# Nanobody variants against a putative transcriptional regulator

The target was a putative transcriptional regulator from Alphaproteobacteria, or possibly one domain of it. The site was a largely helical surface where acidic side chains lay alongside an arginine and a few hydrophobic residues.

Target sequence: MTKLNALKKKLLKRPDVRTEYVSLADEFSIAEALIRARAEADMTQEQVAERMQTSQSYVAKLESGRVSPSMKALQRYAAATGARLKISLEHAASQ

Starting nanobody (VHH) sequence: QLQLVESGGGLVQAGGSLRLSCTASGSTSRMGWFRQGPGKEREFVAGISVSDGKSYYVDSVKGRFTISRDNAKNTLYLQMNSLKSEDTAVYYCAANPYGGGSSYIHWGKGTRVTVSS

Computed backbone of the complex, before any changes:
């Protein structure tokens, strides 16, 4: 479970946050962002793994959406693909 | 407000093909397909990058699915070949509005694909 997913679960336990979060919860996934960054860099999973000094299977696992990547892993992936990591938290929209 | 309308879903036998369409009511900067199978979380399927026009796919569909976009018609397509029962899902079109800085992704209502064995 990613840190973002853990935060989503915590916030969804609050009634006021749950309503607003659901209205804004439909975002592209971390998995999509990783796959897109690698595709834009014209790289294979093996090439990303080499730059991250890790295995191709680990890169595939990150891109599957089945693991919770650490911030450090996200930063290294971004660097390996030449992408910039940006994180923002936005207030829920009024109904 | 950007609206997305998917079509093309249906019942198909395993090994078969379907072509999904998604028409956007306005300009979009990035479009993609997601799906949600029974009892599962929504997952990414395929996308097209705005920066270089490259298509990209989750490993489970690579080589079987092809995403494309007709910019003149604001329409996104997903050609799905060699369908498997695990491809059964509601497929959602997703897009960012063109020029919308911090805008969230807009979603269609989905189109159902059922793959029978």

All structures and outcomes here were predicted by computation, and none was measured. Numbering is sequential along each chain and follows no antibody scheme.

In the starting model, binder Y56 hydrogen-bonded to target E32 and lay against E32, I35, R36 and A39. Binder F34 rested on target F28 and E32, and binder F44 on target E32 and I35. Binder K54 formed a salt bridge with target D42, and binder D59 a hydrogen bond with target Q45.

## Trial 1: Y104K and I105S

The predicted interaction between the target and the Y104K/I105S variant suffered greatly compared with the starting design, which remained the current lead. Binder Y104 had grazed target E90 and H91, while binder I105 had rested on target E27. The variant could not be placed reliably, and the effects of the two substitutions could not be separated.

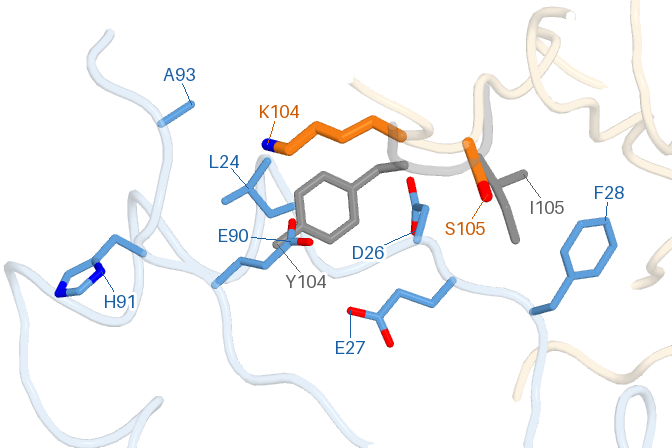
Y104K and I105S are laid onto the earlier pose near target E27, F28, E90 and H91, with old side chains gray, new ones orange and target residues blue. Dashes in these pictures mark polar contacts in a single prediction; the description keeps to bonds found in a majority of the models.

## Trial 2: Y56E

The Y56E variant's predicted affinity sank far below that of the current lead. The binder's tyrosine had spanned target E32, I35, R36 and A39, and no dependable pose emerged without it. Glutamate probably gave up that packing while bringing a negative charge toward target E32.

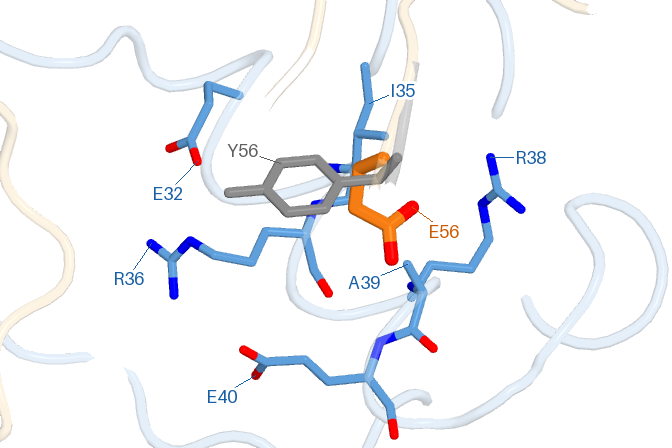
Y56E is overlaid on the earlier pose beside target E32, I35, R36 and A39.

## Trial 3: Y56H and S102R

The Y56H/S102R variant was expected to bind the target much less avidly than the current lead. Binder S102 had only brushed target E90, whereas binder Y56 had been central to the site. Histidine's smaller ring may have covered the helix poorly, but the pose was uncertain and the arginine could also have contributed.

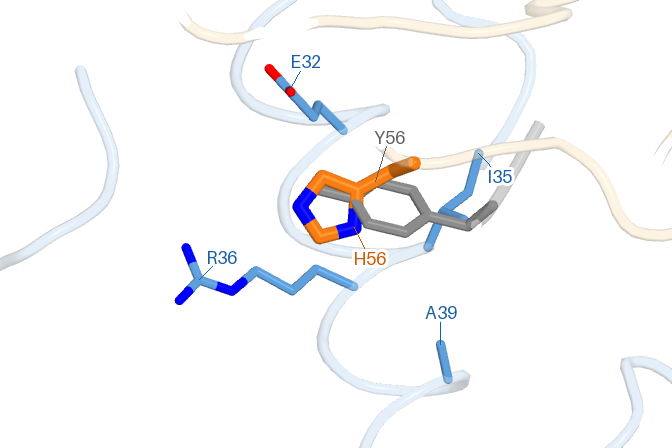
Y56H is shown with target E32, I35, R36 and A39.

## Trial 4: Y56D and N96Y

The modelled interaction with the Y56D/N96Y variant suffered badly, and no convincing arrangement was found. Binder N96 had made no lasting contact with the target. Aspartate at position 56 plausibly shared glutamate's problem, an acid replacing a ring beside target E32, although neither substitution was tested alone.

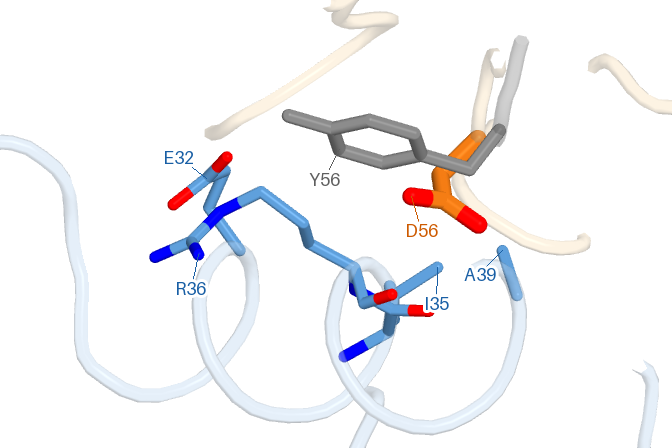
Y56D is laid onto the earlier pose among target E32, I35, R36 and A39.

## Trial 5: R30L

The R30L variant's computed affinity fell far below the current lead's. Binder R30 had lain against target R36 despite their shared positive charge. Leucine removed that repulsion, yet the variant had no reliable pose, suggesting that arginine's reach or polar tip was worth more than the repulsion cost.

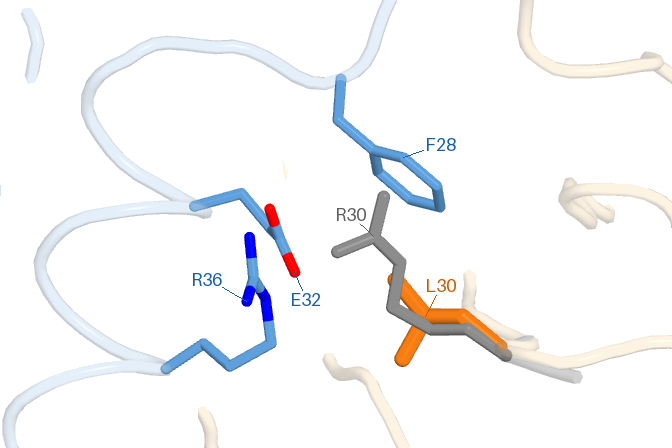
R30L is overlaid on the earlier pose near target F28, E32 and R36.

## Trial 6: Y56I

The Y56I variant was predicted to bind far less avidly than the current lead, and its placement was unresolved. Isoleucine is hydrophobic but has neither a flat ring nor a side-chain donor for the hydrogen bond to target E32. Hydrophobicity alone therefore seemed insufficient at binder position 56.

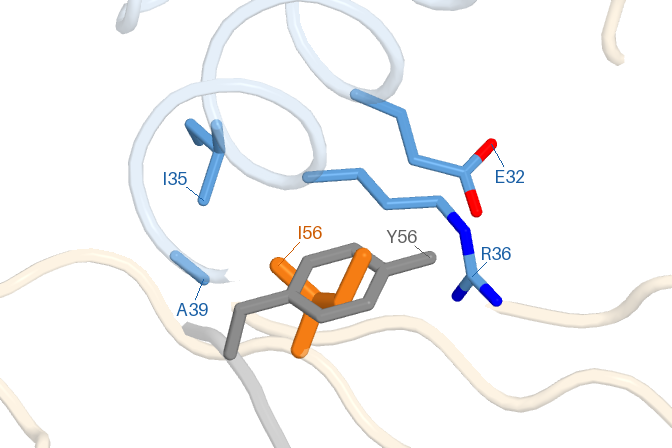
Y56I appears beside target E32, I35, R36 and A39.

## Trial 7: R30S and N96I

The predicted interaction with the R30S/N96I variant suffered heavily, leaving the starting design in the lead. No trustworthy pose was obtained. Serine was probably too short to reproduce binder R30's packing against target R36, though a change at the noncontacting binder N96 might also have disturbed the loop that follows it.

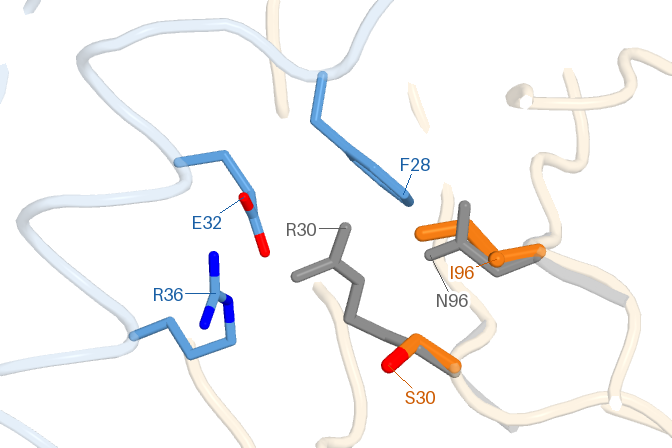
R30S and N96I are laid onto the earlier pose near target F28, E32 and R36.

## Trial 8: S103G

The S103G variant's predicted affinity rose above the starting design's, and it became the current lead. Binder S103 had made no steady contact, and G103 only skimmed target E27 and F28. However, the pose shifted: binder F34 gained packing against target S29, binder K54 hydrogen-bonded to the backbone of target A39, and binder Y104 hydrogen-bonded to target E32. Glycine's small size and backbone freedom may have allowed this new seating.

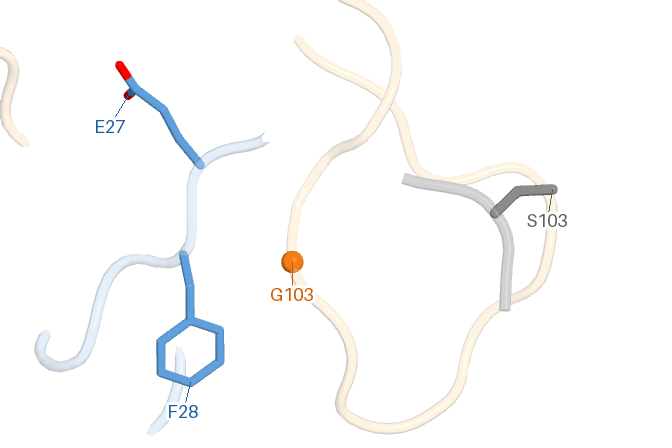
S103G is shown near target E27 and F28, with the old binder laid onto the new pose.

## Trial 9: Y56N and G103H

The Y56N/G103H variant was expected to bind much less avidly than the current lead. It gave up both the ring lying on target I35, R36 and A39 and the glycine beside target E27 and F28, and could not be positioned with confidence. Lost packing, a crowded loop or both may have been responsible.

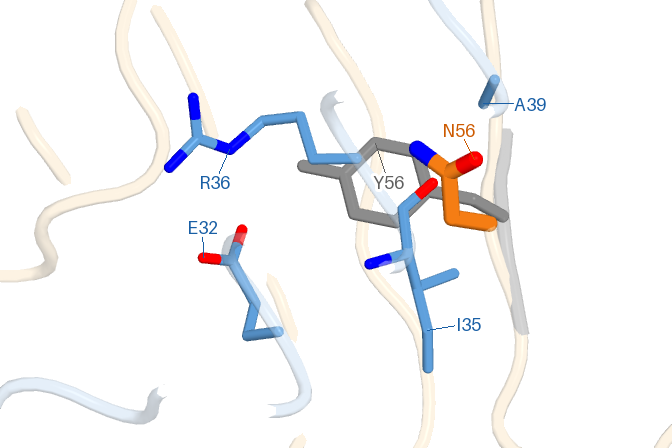
Y56N is overlaid on the earlier pose with target E32, I35, R36 and A39.

## Trial 10: Y56W

The modelled interaction with the Y56W variant benefited, and the substitution joined S103G in the current lead. Binder W56 kept the hydrogen bond to target E32 and the packing against I35, R36 and A39. It no longer packed against E32, and a salt bridge from binder R30 to that residue was lost. The contacts alone did not explain the gain, but the broader indole ring may have covered the helix better while still supplying a donor.

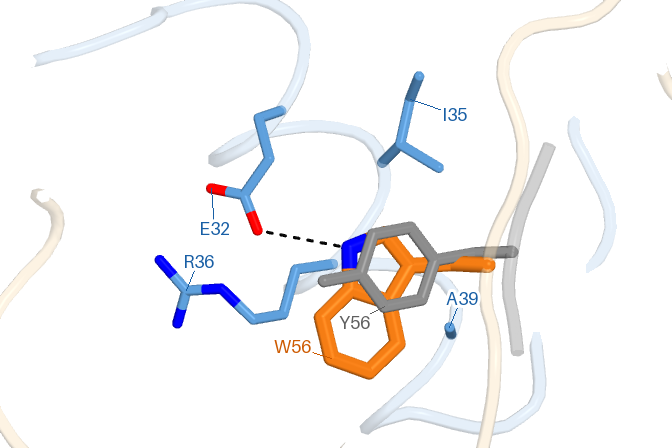
Y56W is shown against target E32, I35, R36 and A39.

## Trial 11: S102R and Y104G

The S102R/Y104G variant's computed affinity dropped far below the current lead's. Binder S102 had rested on target F28, and binder Y104 had both packed against and hydrogen-bonded to target E32. In the shifted pose, R102 merely grazed target E90, G104 made no steady contact, and binder K54 lost its packing on target A39. New contacts from binder F34, A94 and I105 to target F28 apparently did not compensate.

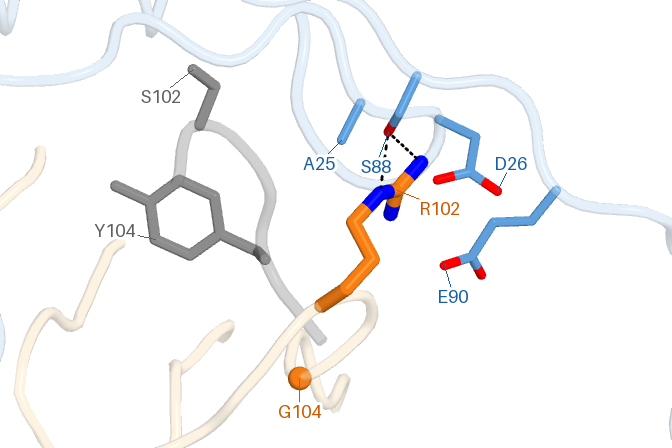
S102R and Y104G are shown with target A25, D26, S88 and E90, the old binder laid onto the new pose.

## Trial 12: W56Y and S102L

The W56Y/S102L variant was predicted to bind far less avidly than the current lead and had no dependable pose. Tyrosine at binder position 56 had supported a defined pose in trial 8, and this variant differed from that design only by S102L. Leucine therefore seemed to add a penalty of its own, perhaps through excess bulk where serine had met target F28.

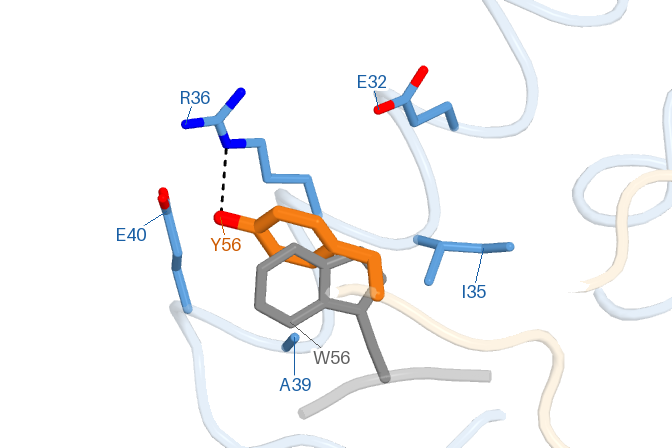
W56Y appears with target E32, I35, R36, A39 and E40.

## Trial 13: Y104R

The predicted interaction with the Y104R variant suffered severely. Arginine might have paired with an acid, yet it made no lasting target contact, and the tyrosine's hydrogen bond and packing with target E32 disappeared. As the pose moved, binder R30 gained a salt bridge to target E32, binder R30 and F34 settled on target F28, and binder K54 lost its packing against target A39. This single substitution suggested that Y104 helped hold the favored pose.

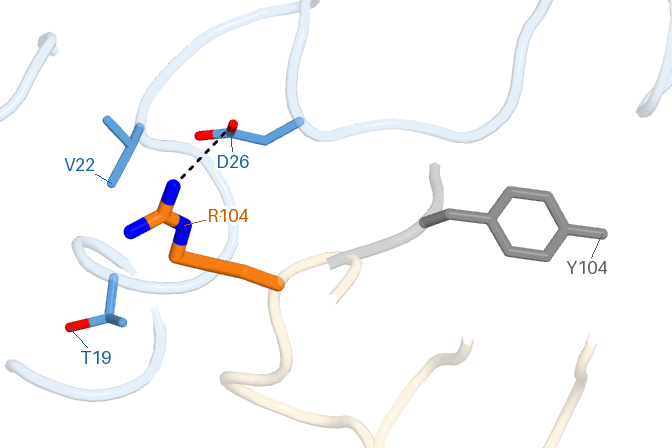
Y104R is shown near target T19, V22 and D26, with the old binder laid onto the new pose.

## Trial 14: R30N

The R30N variant's predicted affinity sank far below the current lead's, with no reliable placement. Asparagine is polar but short and neutral, so it probably could neither lie along target R36 as binder R30 had nor complement the nearby acids.

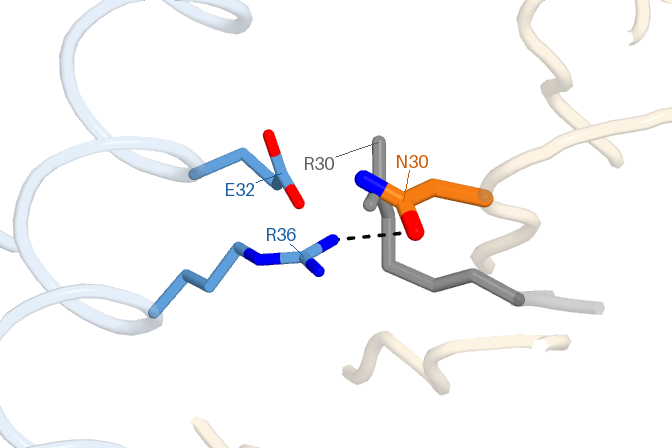
R30N is shown beside target E32 and R36.

## Trial 15: R30S

The R30S variant was expected to bind much less avidly than the current lead. Binder S30 hydrogen-bonded to target R36 in place of arginine's packing, and the pose shifted. Binder F34 and R42 gained contact with target F28, but binder K54 lost its hydrogen bond and packing with target A39, and binder V58 came off target I35. The new hydrogen bond appeared a poor exchange for the earlier seating.

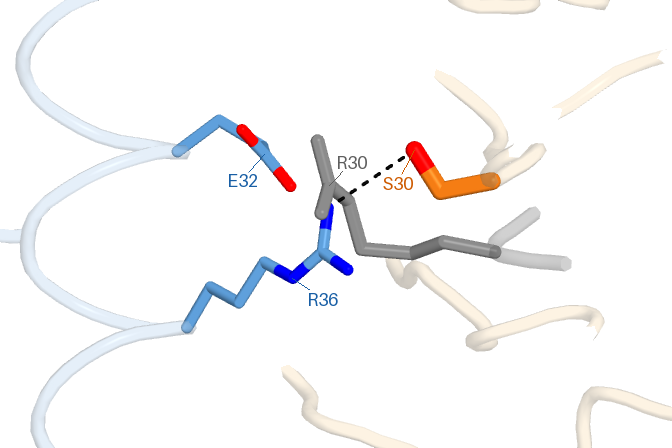
R30S appears with target E32 and R36.

## Trial 16: G100D and I105S

The modelled interaction with the G100D/I105S variant benefited, and both substitutions entered the current lead. Binder G100 had made no steady contact, whereas D100 lightly touched target R36. Binder position 105 only brushed target E27 before and after, and binder R30 regained its salt bridge with target E32. Aspartate may have eased the crowding of positive charge around target R36, but neither substitution could be credited alone.

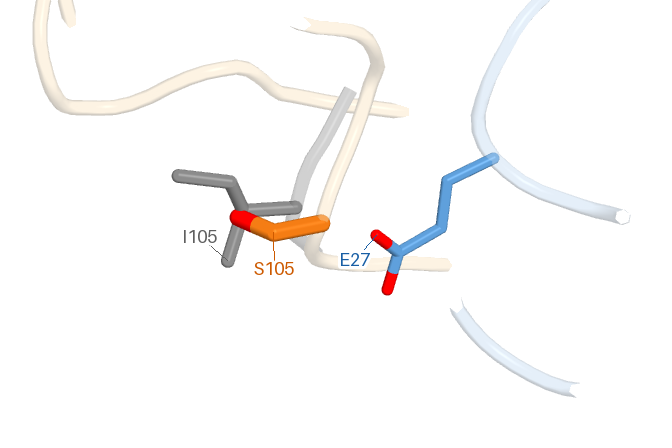
I105S is shown next to target E27.

## Trial 17: R30Q

The R30Q variant's computed affinity fell below that of the current lead, which was retained. Binder R30 had formed a salt bridge with target E32 and lain against R36, whereas Q30 only grazed target R36 and E40. Glutamine offered some length but no charge, which probably explained part of the loss.

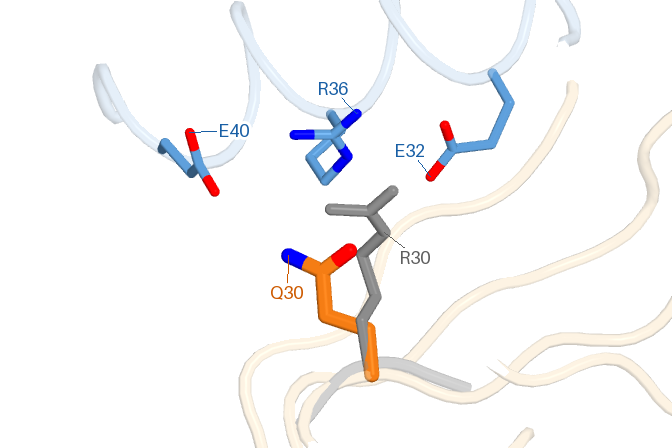
R30Q is shown with target E32, R36 and E40.

## The design with Y56W, G100D, S103G and I105S

The best design overall came from trial 16. It ranked far above the starting design, and its interface was predicted with confidence.

Final sequence: QLQLVESGGGLVQAGGSLRLSCTASGSTSRMGWFRQGPGKEREFVAGISVSDGKSWYVDSVKGRFTISRDNAKNTLYLQMNSLKSEDTAVYYCAANPYGDGSGYSHWGKGTRVTVSS

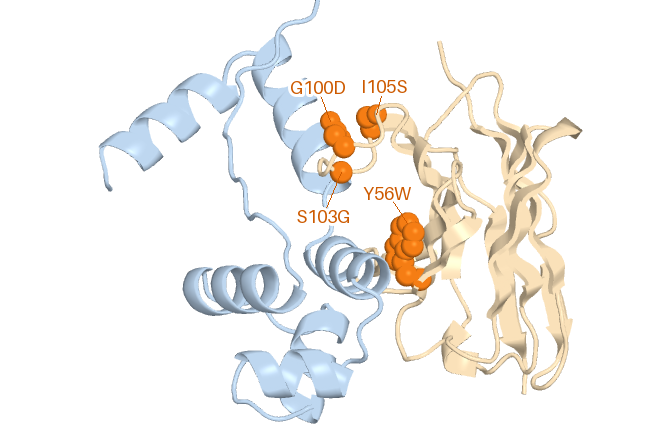
The whole final complex is shown with the target pale blue, the binder pale orange and the side chains that differ from the start as orange spheres.

The predictions favored a binder that met target E32 with two aromatic hydrogen-bond donors. At binder position 56, tryptophan did best and tyrosine next, each also covering target I35, R36 and A39. At position 104, tyrosine engaged target E32 and made a backbone-to-backbone hydrogen bond with target E27. Arginine was preferred at binder position 30, where it paired with target E32 and lay along R36 despite the like charge.

Small residues were favored in the binder loop around Y104, with serine at 102 and glycine at 103, while D100 and S105 were supported only as a pair. Binder F34, F44 and V58 supplied further packing, and K54 and D59 polar contacts, although these positions were never varied.

The predictions argued against acidic or aliphatic residues at binder position 56, bulk at 102 or 103, and loss of the ring at 104. They also disfavored replacing R30 merely because it sat near another arginine, since every replacement tried weakened predicted binding.